The surface this antibody Fv covers on its target, an HPt domain-containing protein, comprises lysine-rich stretches of helix, a loop displaying a tyrosine and an arginine, and the acidic end of the chain.

Target sequence: MSDEFLKVATQEINDELSSITKILDSCKNDIDVSKNSDKIEQHMHKIKGLAPMMGKENVGNLAKTLDSVLKKIVSGYRVDGFYEPLSISIKQMTIAMEKTHDLGEVQVQISDIASKITD

Starting design: VH: QVQLVQSGAEVKKPGSSVKVSCKASGGPFSDFRFSWVRQAPGQGLEYLGWIQLFQGKQKYNEKFKGRVTITADKSTSTAYMELSSLRSEDTAVYYCARGRRGIRLYSPIFKYWGQGTMVTVSS VL: DVVMTQSPLSLPVTLGQPASISCRSSQSVVDDDGYIELYWFQQRPGQSPRRLIYKNSNRASGVPDRFSGSGSGTDFTLKISRVEAEDVGVYYCMQSLSGPVTFGQGTKLEIK

Modelled complex:
């Protein structure tokens, strides 16, 4: 994979994370996340697709799990207790794009939420 | 226990409007999506739209664009569906429906149904 | 809109025999993560619809184990292993993945 492709893809993922961060800075709770869920999901969906191509499997896995919850919220589910773990996850993913960083704890937390949003 | 109790049957003339009510109990009214579905005699189920107060949103099936209005009154825990410019093809039973509440989740997928309201449109 | 097509539309069945209802969607109702947004409803004569199967293969509370759902992609099946008199009614599939919620035309199950 060329250095130019990796540089462009890394910048694109960082731009998507920054966009989500800006949205979350205007949010106070799960209701606000729900109101902005279309935009957040669109950004998350791109991270889910790009991060594995960069060898950032942990970022990709977390984005996949976050995206699955966000798609439920977009479809009209209300999910309690998602705002804080989402906010933490975005911060942790941003760090993991710059250097080796363990996402295991937030991944478990988000996976637990995702497993409990079935009808 | 969850109950959705709808208003009584209506007989309407073409060109008029009908407003069906759905009074909900068994959970915080503002926390759920309330959906409307109709069924013409001998026919299948047809989705009309929904309202959910926690997002301040409503959405309508484009087939009924301009003719369907869905509202809610939090103080009486009642959702409403109004269909205007009635035609004979609008003769149907109209249902409201709500999802279930889990520990962490409020689902929009229909679990609880009202008893239905027959609306007959005839000249 | 996603078109849901049921087959057959009328299903006469002898008591105690199996019944099978097909539902086909005009596009996949399986999300990126493999979750199937396909539901089955039962409507007994004179009653409101009742949720029977959710997420393709999960029986709703109180639904007998003779009911099962299967399928993937665009092709789904509701099976009743042994039809009982109380199973008379109309069965609908429904998708909730894309666009407005859409239902199949219904399959009327009758005892012959």
């Amino acid at each position: 994979m060329s250095d130019e492709f990796l540089k462009v893809a890394t910048q694109e993922i960082n731009d998507e994370l920054s966009s989500i961060t800006k949205i979350l800075d205007s949010c106070k709770n799960d209701i606000d996340v729900s109101k902005n869920s279309d935009k957040i999901e669109q950004h998350m969906h791109k991270i889910k697709g790009l991060a594995p191509m960069m060898g950032k499997e942990n970022v990709g896995n977390l984005a996949k799990t976050l995206d699955s919850v966000l798609k439920k919220i977009v479809s009209g589910y209300r999910v309690d207790g998602f705002y804080e773990p989402l906010s933490i996850s975005i911060k942790q993913m941003t760090i993991a794009m710059e250097k080796t960083h363990d996402l295991g704890e937030v991944q478990v937390q988000i996976s637990d939420i995702a497993s409990k949003i079935t009808d | 226990q969850v109950q959705l109790v709808q208003s009584g049957a209506e007989v309407k003339k073409p060109g008029s409007s009908v407003k069906v009510s759905c009074k909900a109990s068994g959970g915080p009214f503002s926390d759920f999506r309330f959906s409307w579905v109709r069924q013409a005699p001998g026919q299948g189920l047809e989705y009309l739209g929904w309202i959910q107060l926690f997002q301040g949103k409503q959405k309508y099936n484009e087939k009924f664009k301009g003719r369907v209005t869905i509202t809610a009154d939090k103080s009486t825990s009642t959702a409403y569906m109004e269909l205007s410019s009635l035609r004979s093809e609008d003769t149907a039973v109209y249902y409201c429906a709500r999802g279930r509440r889990g520990i962490r989740l409020y689902s929009p997928i229909f679990k609880y149904w009202g008893q239905g309201t027959m609306v007959t449109v005839s000249s | 809109d996603v078109v849901m097509t049921q087959s057959p539309l009328s299903l006469p069945v002898t008591l105690g025999q199996p019944a099978s209802i097909s539902c086909r969607s005009s596009q996949s109702v399986v999300d990126d993560d493999g979750y199937i947004e396909l539901y089955w409803f039962q409507q007994r004569p004179g009653q409101s619809p009742r949720r029977l199967i959710y997420k393709n293969s999960n029986r709703a509370s109180g639904v007998p184990d003779r009911f099962s759902g299967s399928g993937s992609g665009t092709d789904f099946t509701l099976k009743i292993s042994r039809v009982e008199a109380e199973d008379v009614g109309v069965y609908y599939c429904m998708q909730s993945l894309s666009g407005p919620v859409t239902f199949g035309q219904g399959t009327k199950l009758e005892i012959k």

All structures and binding effects here are computed, not measured. H: and L: mark the binder's heavy and light chains, and unprefixed residues belong to the target. Numbering is sequential along each chain. Each candidate is made from, and compared with, the template, meaning the best design so far.

By your estimate, does H:Pro108→Met strengthen, weaken or preserve binding?

Result: Weakens, by this prediction. The CDR-H3 proline rests against Gly76 and Tyr77, and with methionine no reliable complex emerges. The compact, rigid ring probably helps shape CDR-H3 to the target's loop.

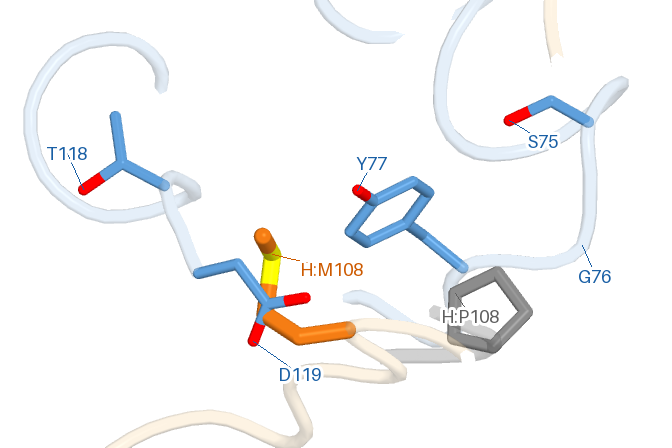
H:Pro108→Met overlaid on the template's pose near Gly76 and Tyr77, with the old side chain gray, the new one orange and target residues blue. Here and below, any dashes link polar atoms that lie close in one sampled model; some don't hold up in repeat predictions, and the text doesn't count them.

Suppose H:Asp31→Arg is present. Is this a poorer binder?

Result: Yes, a poorer one, as modelled. The CDR-H1 aspartate forms a salt bridge with Arg78, whereas the candidate's placement is uncertain. A long, positive side chain there would plausibly crowd and repel Arg78.

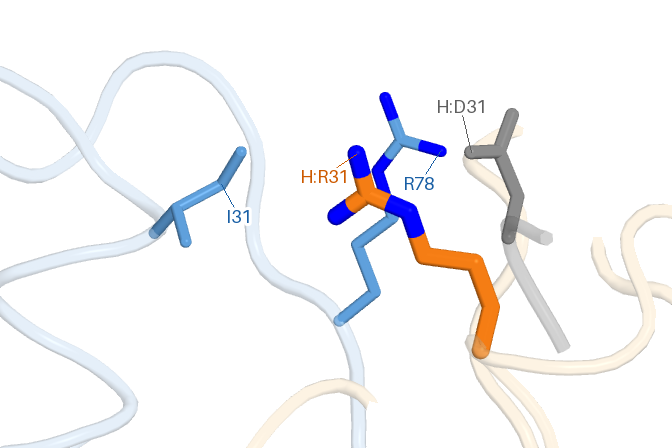
H:Asp31→Arg beside Ile31 and Arg78.

Is H:Phe54→Met/L:Tyr39→Leu/L:Tyr54→Lys affinity-enhancing, affinity-reducing or affinity-neutral?

Result: Predicted to be affinity-reducing. In the template, H:Phe54 of CDR-H2 lies against Arg78, L:Tyr39 of CDR-L1 grazes Tyr77, and framework L:Tyr54 contacts Asp119 and hydrogen-bonds to its backbone. Losing aromatic surface may be costly, but there is no dependable pose, and no single change can be blamed.

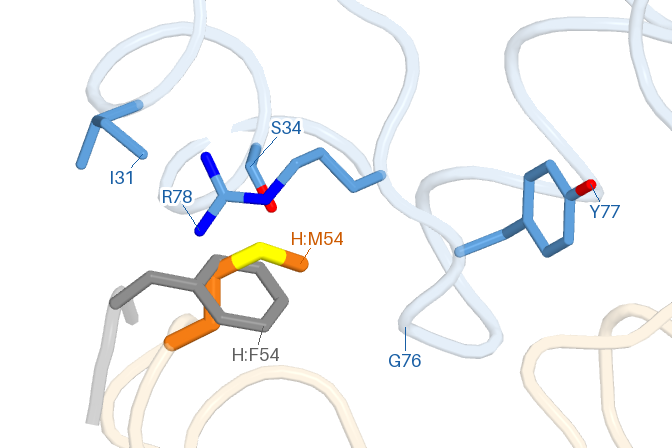
H:Phe54→Met near Ser34 and Arg78.

True or false: with H:Phe54→Val/H:Tyr106→Asp/L:Asp33→Glu, the binder no longer binds as well as the template?

Result: True, it is predicted to bind far less well. Two rings that lean on Arg78 disappear, including CDR-H3's H:Tyr106, whose backbone also hydrogen-bonds with that of Arg78. The CDR-L1 acid bridging Lys48 and Lys71 grows longer. The new geometry is unresolved, though uncovering Arg78 is one plausible cost.

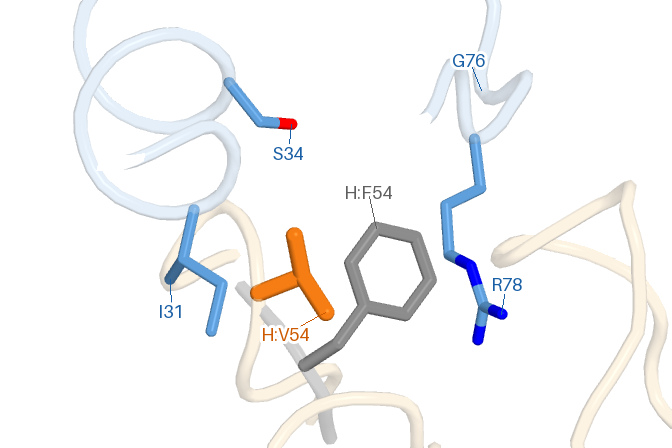
H:Phe54→Val near Gly76 and Arg78.

Imagine a candidate differing from the template only by H:Asp31→Trp/H:Arg33→His/L:Asp33→His. How does its affinity compare?

Result: Much lower predicted affinity. The aspartates that pair with Arg78, Lys48 and Lys71 are replaced, as is the CDR-H1 arginine that hydrogen-bonds to the Ser75 backbone. Rings may reproduce these polar links poorly, but no trustworthy structure shows which loss matters.

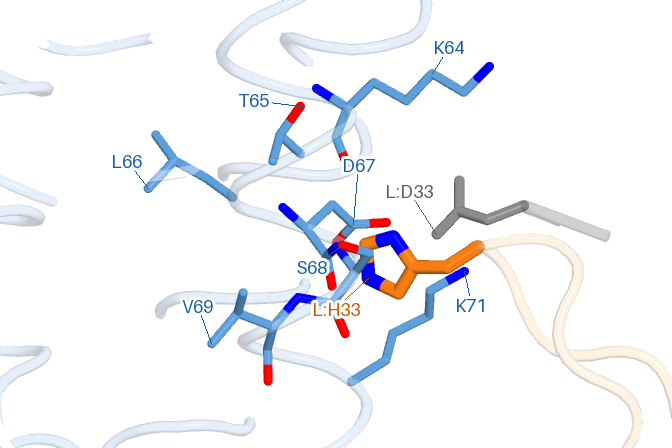
L:Asp33→His overlaid on the template's pose near Ser68 and Lys71.

How does binding shift if the binder takes on H:Leu105→Ile?

Result: It is expected to strengthen greatly, and this candidate becomes the template. The CDR-H3 residue keeps Tyr77 and Ile117 but releases Thr118. Elsewhere, H:Phe54 gains contact with Ser34 and H:Arg104 loses Ile113. Isoleucine, similarly hydrophobic but branched nearer the backbone, may seat the loop better; the contacts alone do not explain so large a gain.

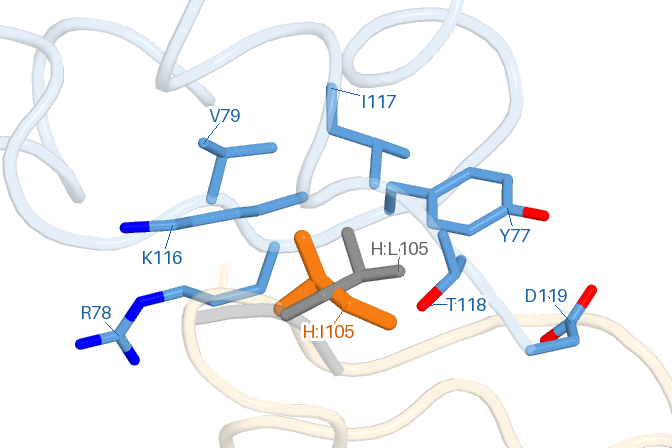
H:Leu105→Ile among Tyr77, Ile117 and Thr118.

Would you estimate that H:Ile103→Asn strengthens, weakens or preserves binding?

Result: Strengthens, by this prediction, and the change is kept. Neither residue holds a steady target contact at this CDR-H3 position, but neighbouring H:Arg104 gains packing against Asp80. The benefit is probably indirect, perhaps through loop shape.

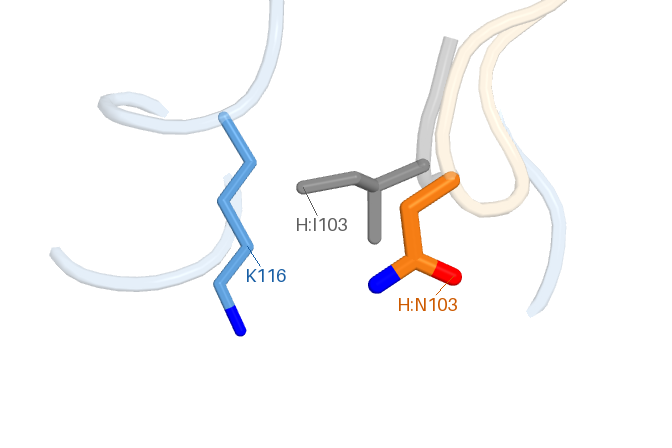
H:Ile103→Asn shown with Lys116.

Suppose the template carries H:Lys57→Gln. Does it become a poorer binder?

Result: Yes, a far poorer one in the prediction. This CDR-H2 lysine forms a salt bridge with Asp38, and the glutamine version finds no convincing pose. Glutamine is polar but shorter and neutral, which suggests that the charge pair matters.

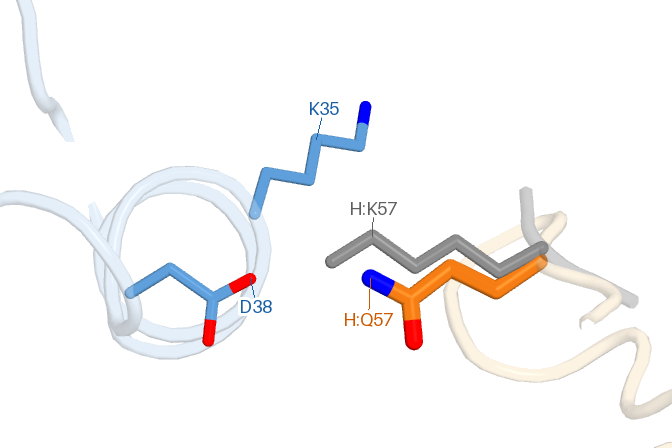
H:Lys57→Gln near Lys35 and Asp38.

How would you categorise H:Gln52→Gly: affinity-enhancing, affinity-reducing or affinity-neutral?

Result: Strongly affinity-reducing, as computed. The CDR-H2 glutamine only brushes Gly76, too little to explain the drop, and the candidate cannot be placed reliably. Glycine may loosen the loop or leave a gap.

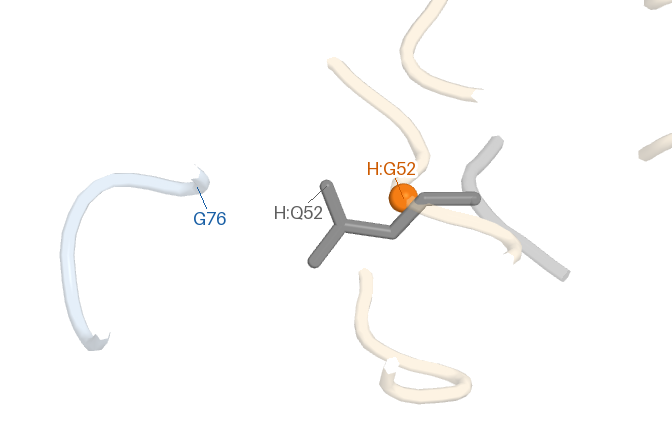
H:Gln52→Gly beside Gly76.

True or false: with H:Pro108→Val, binding falls below the template's?

Result: True, predicted binding is much weaker. Valine still meets Gly76 and Tyr77, and H:Gln52 even adds packing and a hydrogen bond to Gly76. Contacts do not explain the loss; as with methionine, proline's backbone constraint may be what is missing.

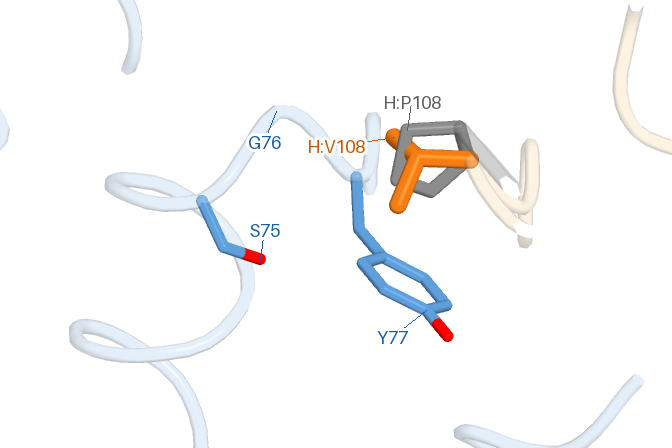
H:Pro108→Val beside Gly76 and Tyr77.

Imagine the template with only H:Phe54→Lys/H:Ser107→Gly/L:Tyr54→Phe added. How does affinity compare?

Result: Far lower, by prediction, with no settled pose. Lysine puts a positive charge where a ring meets Arg78. Glycine removes a CDR-H3 serine that touches Tyr77 and hydrogen-bonds to Asp119, and the light-chain ring against Asp119 loses its hydroxyl. Any of these could contribute.

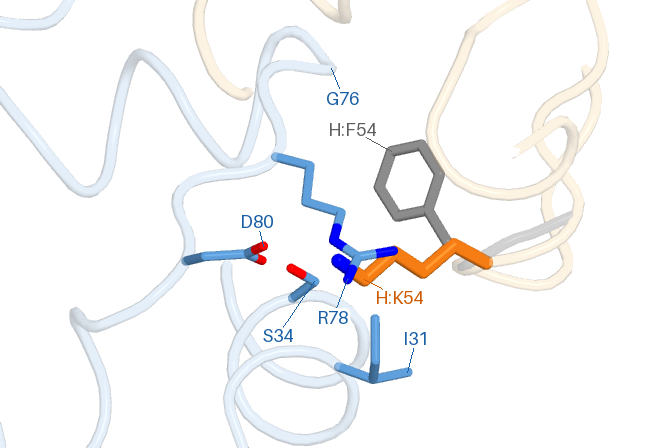
H:Phe54→Lys overlaid on the template's pose near Ser34 and Arg78.

Which way, if any, does binding shift with H:Ser107→Ala/L:Tyr54→Pro?

Result: It is predicted to weaken. Alanine touches Tyr77 and Asp119 but lacks serine's hydrogen bond, and proline makes no lasting target contact. L:Tyr39 gains contact with Asp119 while H:Ile109 loses it, and L:Asp32 loses its salt bridges to Lys48 and Lys71. The pair seems to disturb the interface well beyond its own sites.

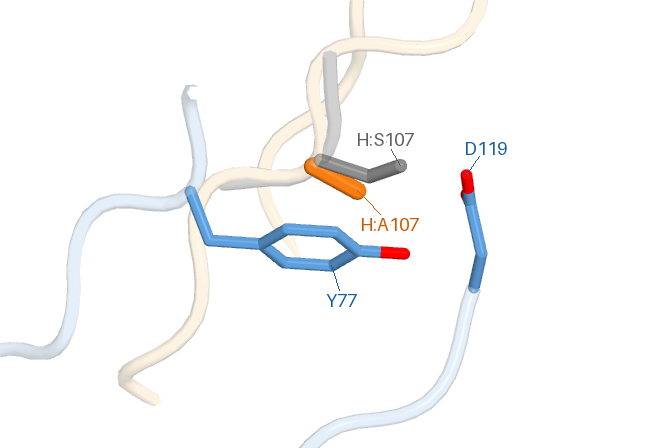
H:Ser107→Ala with Tyr77 and Asp119.

What is your best estimate: does H:Asp31→Tyr/H:Gln55→Trp strengthen, weaken or preserve binding?

Result: Weakens it greatly, by this prediction. In the template, the aspartate pairs with Arg78, while the CDR-H2 glutamine touches Ser34 and hydrogen-bonds to its backbone. Bulky rings may crowd these polar sites, though the candidate's pose is too uncertain to tell.

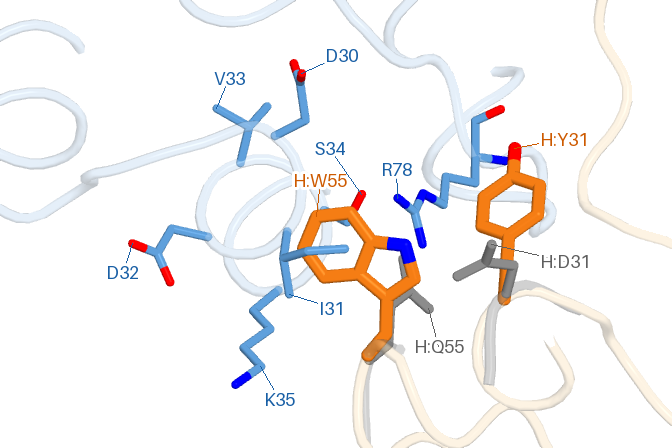
H:Asp31→Tyr/H:Gln55→Trp overlaid on the template's pose near Ser34, Lys35 and Arg78.

Suppose H:Gln55→Asn/L:Gly99→Ser is introduced. Is the binder poorer?

Result: No, it is predicted to be better, and both changes are kept. The shorter amide hydrogen-bonds to Ser34 and rests on Lys35. H:Lys57 gains hydrogen bonds to both residues' backbones and packs against Lys35, although L:Asp33 loses its bridges to Lys48 and Lys71. A closer CDR-H2 fit may explain the gain. The CDR-L3 position has no steady target contact before or after, but could help indirectly.

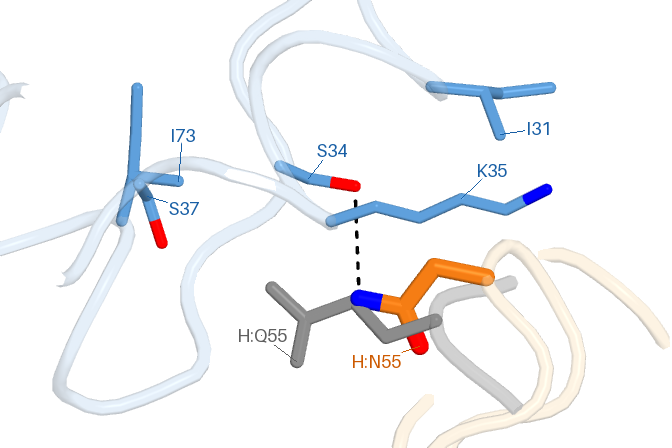
H:Gln55→Asn beside Ser34 and Lys35.

Is H:Pro108→Met/L:Lys55→Leu affinity-enhancing, affinity-reducing or affinity-neutral?

Result: Sharply affinity-reducing in the prediction, with no credible pose. Leucine in CDR-L2 removes a like charge near Lys72, but also a hydrogen bond to Tyr77. Replacing the proline against Gly76 and Tyr77 is already unfavorable alone, so leucine's own effect is unknown.

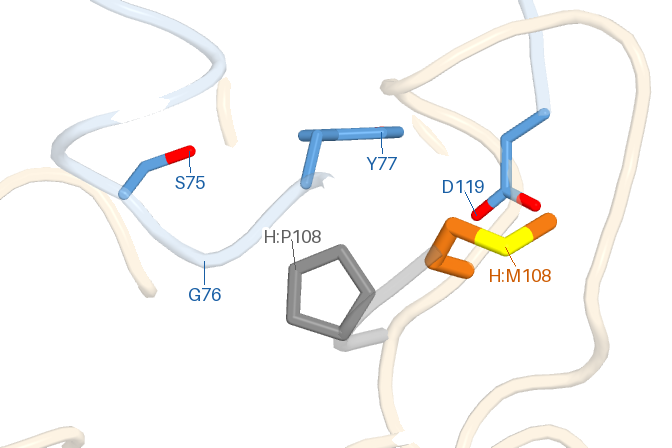
H:Pro108→Met overlaid on the template's pose near Gly76 and Tyr77.

True or false: with H:Asp31→Asn/H:Gly102→Arg/L:Asp33→Leu, the binder no longer binds as well as the template?

Result: False; it is predicted to bind better, and all three changes are kept. Asparagine trades the Arg78 salt bridge for a hydrogen bond and packing. The new CDR-H3 arginine grazes Thr118, where glycine has no steady contact, and leucine settles against Ser68, which aspartate only skims. H:Asn103 also gains Lys116, and L:Lys55 gains Thr118. Broader packing may be responsible, but the credit cannot be divided.

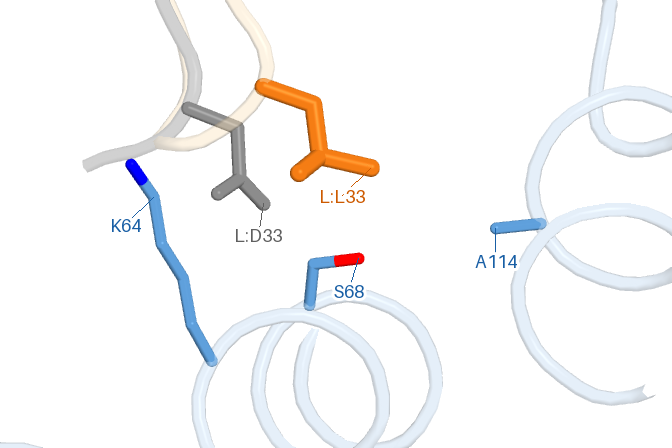
L:Asp33→Leu near Lys64, Ser68 and Ala114.

This last candidate is the best overall, with a confidently modelled interface and far better predicted binding than the start. It carries H:Asp31→Asn/H:Gln55→Asn/H:Gly102→Arg/H:Ile103→Asn/H:Leu105→Ile/L:Asp33→Leu/L:Gly99→Ser.

Final design: VH: QVQLVQSGAEVKKPGSSVKVSCKASGGPFSNFRFSWVRQAPGQGLEYLGWIQLFNGKQKYNEKFKGRVTITADKSTSTAYMELSSLRSEDTAVYYCARGRRRNRIYSPIFKYWGQGTMVTVSS VL: DVVMTQSPLSLPVTLGQPASISCRSSQSVVDDLGYIELYWFQQRPGQSPRRLIYKNSNRASGVPDRFSGSGSGTDFTLKISRVEAEDVGVYYCMQSLSSPVTFGQGTKLEIK

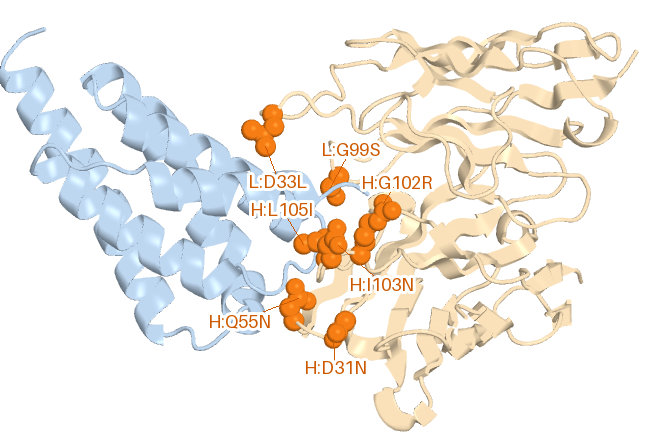
The final complex, with the target pale blue, the binder pale orange and side chains that differ from the start as orange spheres.

The predictions favor a binder that grips the loop from Gly76 to Asp80 with CDR-H3: branched, hydrophobic H:Ile105 and rigid H:Pro108 against Tyr77, with backbone hydrogen bonds from H:Arg104 and H:Tyr106. Arg78 is met by the aromatic H:Phe54 and H:Tyr106 and by small, polar H:Asn31. Asparagine is also favored at H:103 and, alongside L:Ser99, at H:55.

Around this core, the favored design pairs opposite charges: H:Lys57 with Asp38, H:Arg100 and L:Arg51 with Asp119, and CDR-L1 acids with Lys48, Lys71 and Lys72, though L:33 can be hydrophobic. H:Ser107 and L:Tyr54 add a hydrogen bond and packing at Asp119.

Single changes argue against losing H:Pro108, neutralising H:Lys57, reducing H:Gln52 to glycine or placing arginine at H:31. Less certainly, because they are tested only in combination, the predictions disfavor bulky rings at H:31 and H:55 and the removal of the rings that cover Arg78 and Asp119.